A nanobody against a Streptomyces nuclear transport factor 2 family protein

The starting design is a 118-residue nanobody that meets its target, a nuclear transport factor 2 family protein from an unclassified Streptomyces, mainly through the CDR3 loop. All structures and outcomes here are computed predictions, and none comes from an assay.

Target: MTPTSEPAREAEPLHIAKKYVSCYNDQNYDELTAILHPRSFRFSHHNRGVYAESAAEFVELLRRMGAEVFPDRRFTAIRSAHVFDDVVLLDTRWSGRPIVTVPGRFEAGTELVMYIKSLIVVDDGVISEIRDHN

Starting design: QVQLVESGGGLVQAGGSLRLSCAASGSIFRIADMGWYRQAPGKQRDFLAVITPGGSTIYADSVKGRFTISRDNAKNTAYLQMNSLKVEDTAVYYCAAILKFLGGAIYWGQGTQVTVSS

A model of the two together, with the target as the first chain:
Amino acid sequence: MTPTSEPAREAEPLHIAKKYVSCYNDQNYDELTAILHPRSFRFSHHNRGVYAESAAEFVELLRRMGAEVFPDRRFTAIRSAHVFDDVVLLDTRWSGRPIVTVPGRFEAGTELVMYIKSLIVVDDGVISEIRDHN
Amino acid sequence: QVQLVESGGGLVQAGGSLRLSCAASGSIFRIADMGWYRQAPGKQRDFLAVITPGGSTIYADSVKGRFTISRDNAKNTAYLQMNSLKVEDTAVYYCAAILKFLGGAIYWGQGTQVTVSS
């Protein structure tokens, strides 16, 4: 008689992608940096190109966004997640209330809600690429 | 690192004109909307104008017809031509580089003073 096995564990890439979301929401930039590839990380938007070619550049963009535009920004839900090998596709709800107006995009004091698909590549236990669509 | 360097501010009589310039780092200029804002003492920073990389523009109603935003992509520079200036236009003017990135990130210049005397 063999004993019962432990429940299956969550795939490592999915765990790391969820850690990214929690670090983002908590604005925990030290922990965020620790899960980004130290040499090869890049962040891009599908239609707009590469926005950051290092972990440091990406973290600075997020810090500016949080300090200067959307102090309360967060991913409010992971609507779906799919894992293929070392790649995670997240579909998320994002929201933030800006403190400055950019006409055609957002108005100060009015909540902005977006639905964002993120392709997250995990390499050797850290994130090497994030590509966003919205 | 992104840097925005503003120039062209100063003292001008009502009815006069000024042209502000904003030189931006080339790494983000090509993909950024470039904007101009202003802030008078004790007031919020107000939107004036924005121009996309492709040249589309939006103006605040308070300056439409008097102010013109433009950009020279070869020089990584945005401009604000201000005509028919009024005393009410007195403020610190800020250049902004606006990235379409998770709602938006904004890089600000340090500001340049424009003072309109009667």

Numbering runs sequentially along each chain, with no antibody scheme. The binder's F101 and L102 sit among largely hydrophobic target side chains, while its K100 lies between the target's R48 and R105. Its Y37, F47, I58, I98 and W108 meet the target loop from V100 to P103. Each variant is made from, and compared with, the best design so far, called the template.

Does I58V lose or gain predicted affinity? It loses affinity. In CDR2, I58 rests against the target's P103, and the valine variant cannot be placed reliably. Valine is one carbon shorter, so it may fall short of the proline ring.

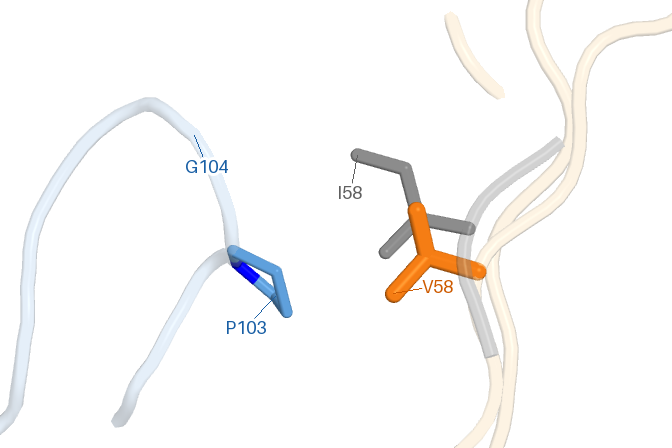
I58V near target P103 and G104, with the old side chain gray, the new one orange and target residues blue. Only one of the repeated predictions is pictured each time, with dashes for its possible hydrogen bonds; only those that persist from model to model count as bonds in the text.

What is the impact of G103P on predicted binding strength? It is essentially unaffected. This CDR3 glycine only grazes a mostly hydrophobic target patch, whereas proline settles against F70, W94 and M114 there. Meanwhile the binder's K100 loses its backbone hydrogen bond to target Y51 and its packing with R48, which may offset the new contacts. The template keeps glycine.

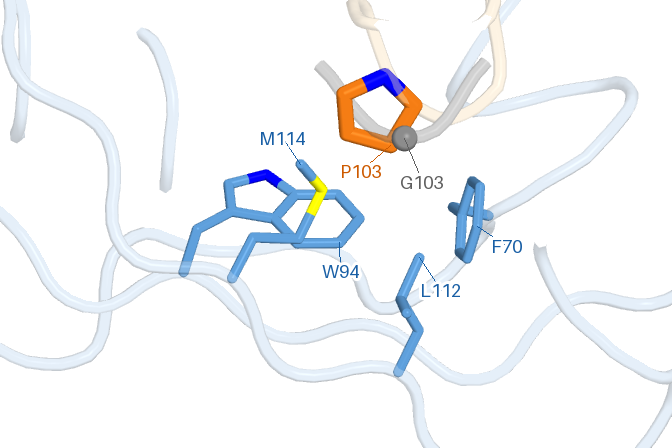
G103P with target F70, W94, L112 and M114.

Does I31Y raise, lower or preserve modelled binding? It preserves it. In CDR1, isoleucine leans on the target's Y51, while tyrosine leans on G49 of the same strand. One contact seems to stand in for the other, and the replacement is not kept.

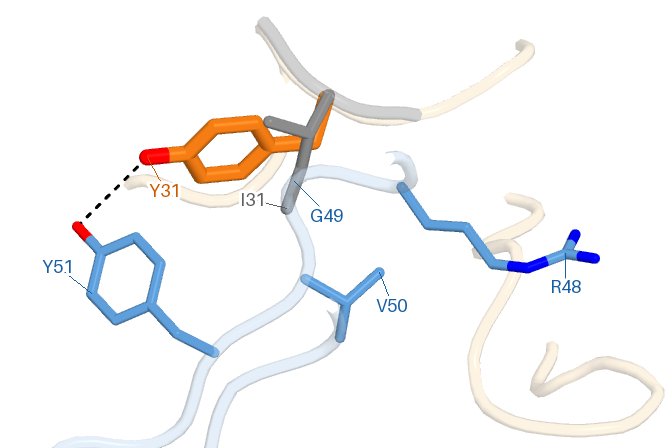
I31Y beside target R48, G49, V50 and Y51.

Is I58F with Y107E a predicted gain, a loss, or neutral? A large loss. The template's I58 touches target P103, its CDR3 residue Y107 lies against target L61 and R64, and the variant has no dependable binding geometry. Phenylalanine may crowd the proline, or glutamate may cover the leucine poorly, but the two effects cannot be separated.

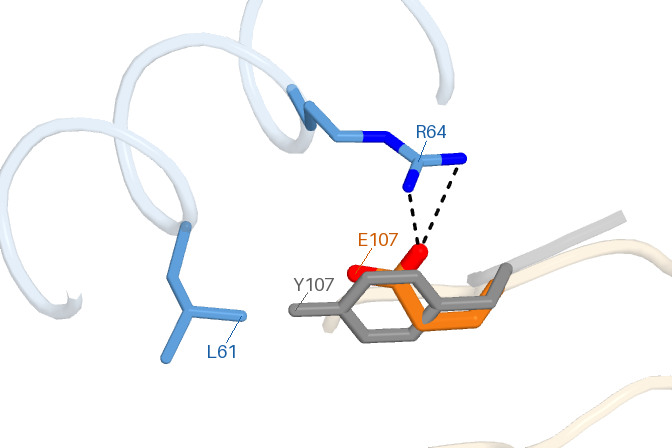
Y107E with target L61 and R64.

Is G103R worth synthesizing for tighter binding? No, it is predicted to bind worse. How the variant sits is uncertain. The glycine faces target F70, W94, L112 and M114, with R105 nearby, surroundings that plausibly accept a compact, nonpolar proline more readily than a long, positive side chain.

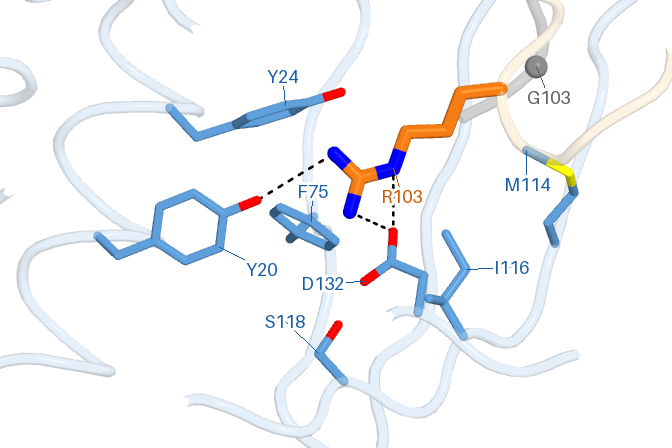
G103R with target Y20, Y24, F75, M114, I116, S118 and D132.

True or false: the I98T variant and the template bind about equally? False; the variant is predicted to bind far worse. I98, in CDR3, makes a hydrophobic contact with the target's V102, and with threonine no convincing complex emerges. A smaller side chain bearing a hydroxyl is probably a poor partner for that valine.

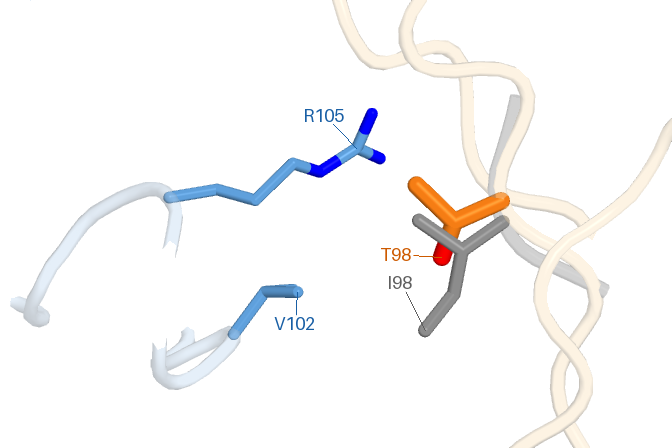
I98T, laid onto the template's pose, with target V102 and R105.

With F101I, is affinity expected to fall or rise? It falls sharply. The binder's F101 fills a pocket lined by target F43, Y51, F58, L61, L62 and M65, and the isoleucine variant finds no clear position. Since isoleucine is also hydrophobic, the pocket appears to need the reach and flat shape of a ring.

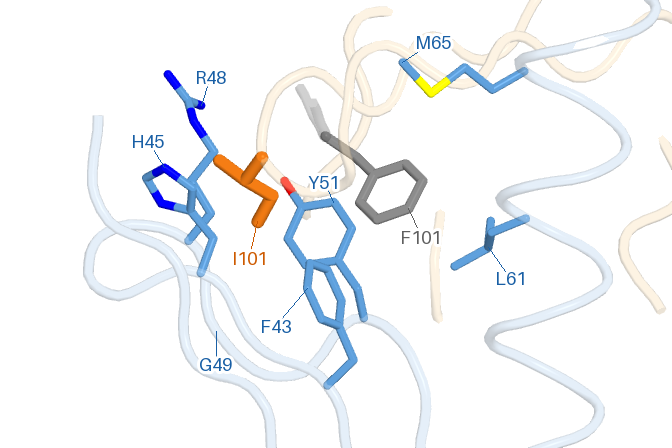
F101I, laid onto the template's pose, with target F43, H45, R48, G49, Y51, L61 and M65.

How does A105W affect computed binding strength? It decreases greatly. This CDR3 alanine just brushes the target's helical residues L61 and V69, and the tryptophan variant cannot be located with confidence. The gap beside the helix is probably too narrow for an indole.

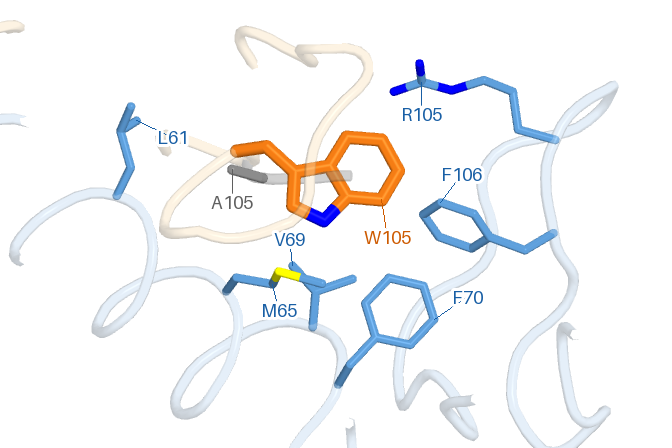
A105W, laid onto the template's pose, with target L61, M65, V69, F70, R105 and F106.

Is binding raised, lowered or preserved by K100R? It is raised in the prediction, and this variant becomes the template. Lysine lies against target R48 and R105, with a backbone hydrogen bond to Y51. Arginine keeps both neighbours and has a backbone hydrogen bond to R48 instead. Like charges remain close, but flat guanidinium groups can stack, which may ease the repulsion. Elsewhere, the binder's W108 gains a hydrogen bond to target E68, and its L99 loses a backbone bond to target R105.

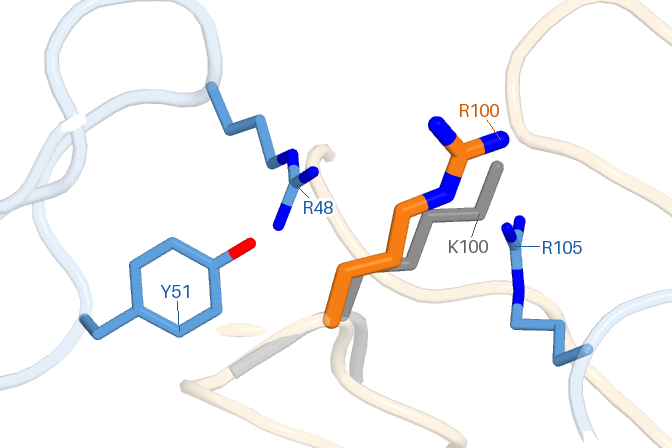
K100R with target R48, Y51 and R105.

Should D33N with G104N be labelled gain, loss or neutral? Loss, and the predicted drop is large. D33 in CDR1 forms a salt bridge with target R105, while G104 in CDR3 skims target M65, V69, F70 and F106. The variant's placement is unresolved. It gives up a charge pair and adds polar bulk at a close hydrophobic approach, and either could be responsible.

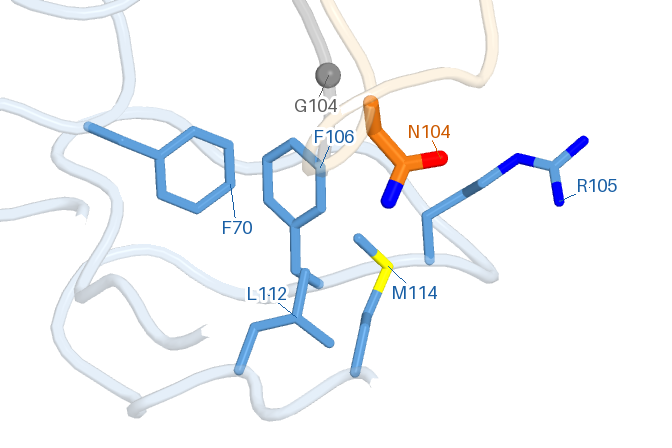
G104N with target F70, R105, F106, L112 and M114.

If tighter binding is the goal, is D33L with F101N worth making? No, it is expected to bind far worse, and no trustworthy arrangement is found. Leucine cannot form the salt bridge to target R105, and asparagine offers a small polar group to the pocket that held phenylalanine. Both are plausible costs, though neither D33 replacement is tested alone.

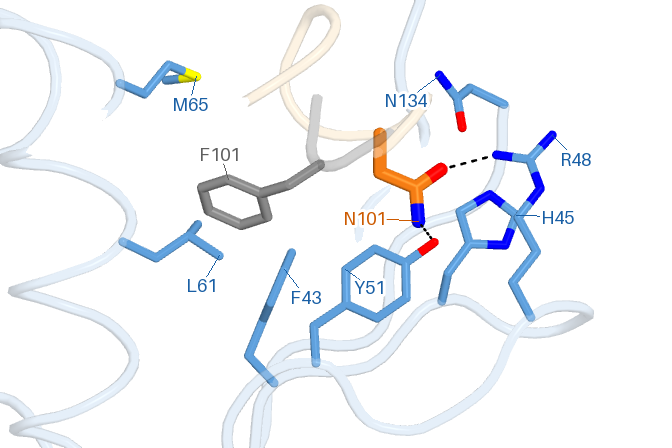
F101N with target F43, H45, R48, Y51, L61, M65 and N134.

Suppose someone claims that the F101W variant binds about as well as the template. Is that true? False; it is modelled to bind worse. Tryptophan retains target F43, Y51, F58, L61 and L62 and adds a hydrogen bond to D132, but loses M65. Its drop is smaller than isoleucine's, suggesting that the pocket prefers an aromatic ring and fits phenylalanine best.

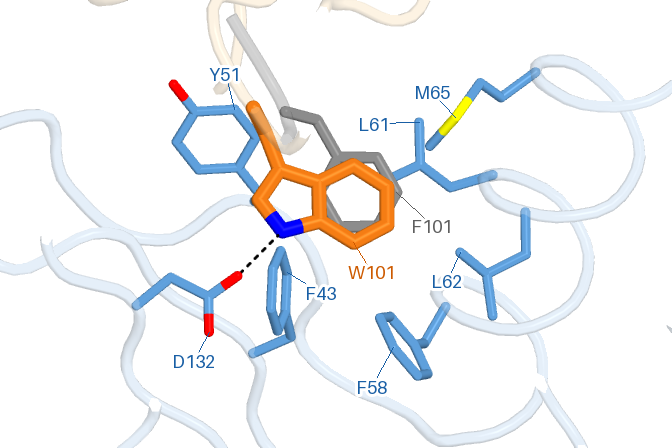
F101W with target F43, Y51, F58, L61, L62, M65 and D132.

Does the A105G variant lose or gain affinity against the template? It loses a great deal of predicted affinity. Alanine lightly touches target L61, M65 and V69, and with glycine the model settles on no firm placement. Removing the methyl group may leave a gap and loosen the loop, so this position seems sensitive to too little side chain as well as too much.

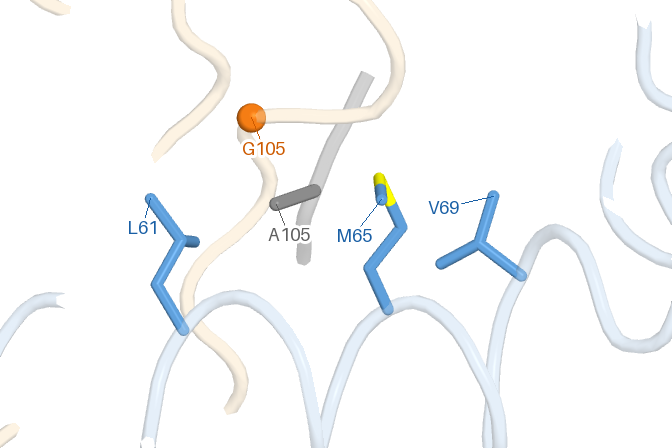
A105G with target L61, M65 and V69.

What do I31R and A105V together do to binding strength? Predicted strength increases greatly, and both enter the template. Arginine keeps isoleucine's contact with target Y51 and adds a hydrogen bond to the backbone of V50. Valine presses against target L61, R64 and M65, where alanine made only glancing contact with the helix. The binder's W108 loses its bond to target E68. Both replacements look useful, but this variant cannot divide the credit.

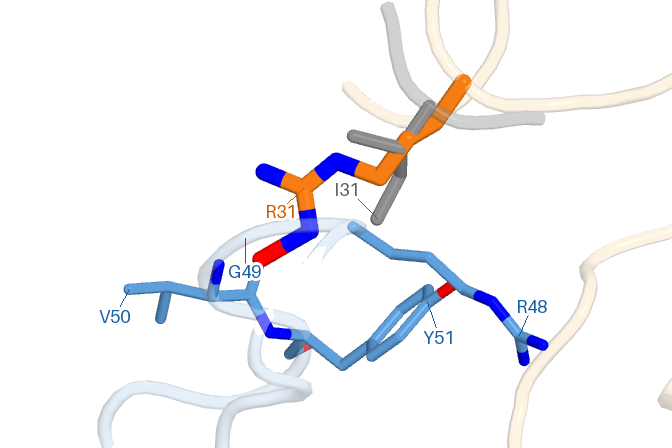
I31R beside target R48, G49, V50 and Y51.

Would R31V raise, lower or preserve binding? It lowers computed binding, so arginine stays. Valine still touches target Y51 but cannot make the hydrogen bond to the V50 backbone. This suggests that arginine's long, polar side chain contributes in its own right, though it leaves the share of the binder's V105 unknown.

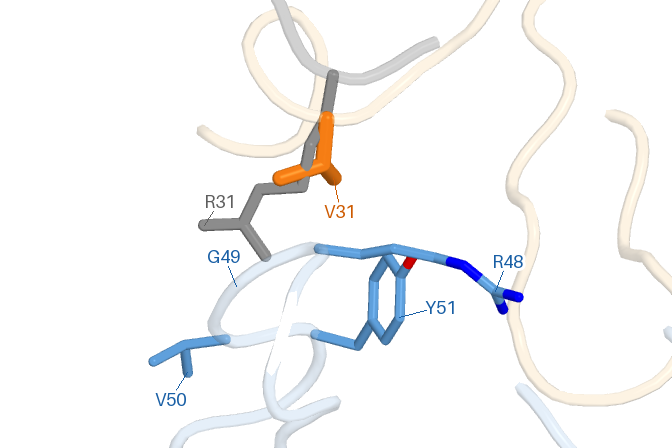
R31V beside target R48, G49, V50 and Y51.

Gain, loss or neutral: which describes G103S? A large predicted loss. Glycine lies near target M65, F70, W94, F106, L112 and M114, whereas serine only grazes R105 and F106. The binder's R100 also loses its contact with target R48 and its backbone bond to Y51, although its L99 regains the bond to target R105. As with arginine here, a polar group seems to suit the patch poorly, and it may shift the loop.

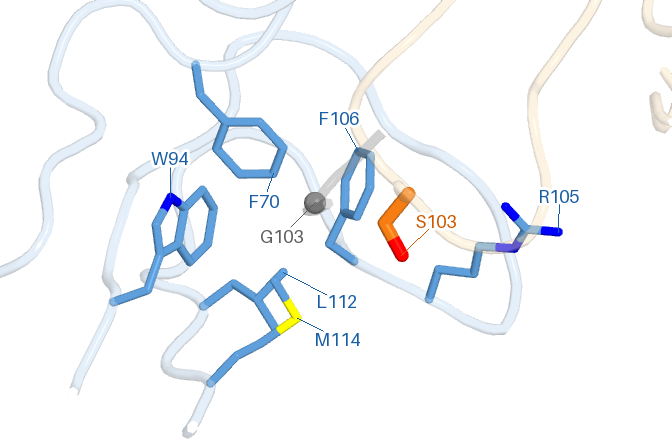
G103S with target F70, W94, R105, F106, L112 and M114.

Is L102H worth synthesizing in pursuit of tighter binding? Yes, it is predicted to bind better, and it becomes the template. Leucine contacts target Y24 and M65. Histidine keeps these, also meets W94 and I116, hydrogen-bonds to Y24 and D132, and has a backbone hydrogen bond to R48. Its ring apparently fills the space while satisfying polar groups that leucine cannot. The improvement comes even though the binder's R31 loses its bond to target V50, and its R100 the bond to target Y51.

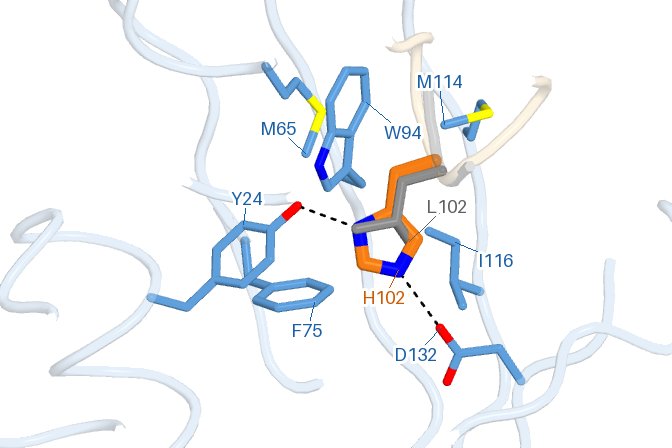
L102H with target Y24, M65, F75, W94, M114, I116 and D132.

True or false: the Y107F variant binds about as well as the template? True, the two are predicted to bind about equally. Tyrosine lies against target R64, and phenylalanine touches both R64 and L61. The hydroxyl therefore seems dispensable, but the template keeps tyrosine.

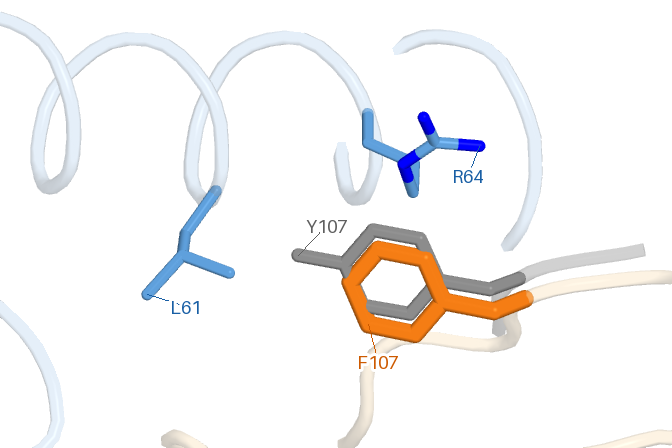
Y107F with target L61 and R64.

The best design overall carries I31R, K100R, L102H and A105V. It is predicted to bind far better than the starting design, with a confidently modelled interface.

Final design: QVQLVESGGGLVQAGGSLRLSCAASGSIFRRADMGWYRQAPGKQRDFLAVITPGGSTIYADSVKGRFTISRDNAKNTAYLQMNSLKVEDTAVYYCAAILRFHGGVIYWGQGTQVTVSS

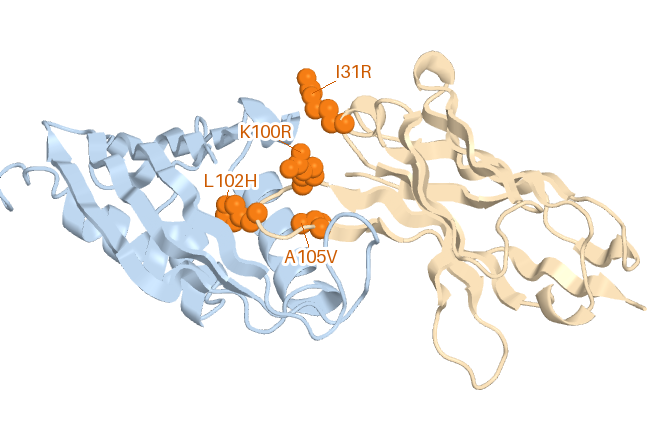
The whole final complex, with the target pale blue, the binder pale orange and side chains that differ from the start as orange spheres.

What does this target want from a binder? The predictions favor a closely fitted CDR3. Its position 101 prefers phenylalanine for the hydrophobic pocket, and 102 favors histidine, which can hydrogen-bond to target Y24 and D132. Arginine outperforms lysine at binder position 100. Arginine at 31 and valine at 105 are favored as a pair, with separate support for the arginine. Isoleucines at binder positions 58 and 98 suit target P103 and V102, and either tyrosine or phenylalanine serves at 107. Keeping the binder's D33, paired with target R105, and its G104 is prudent, although neither was changed alone.

The predictions argue against shortening the binder's isoleucines at 58 and 98, shrinking or enlarging F101, placing glycine or tryptophan at 105, and putting polar side chains at 103, where only glycine and proline fare well.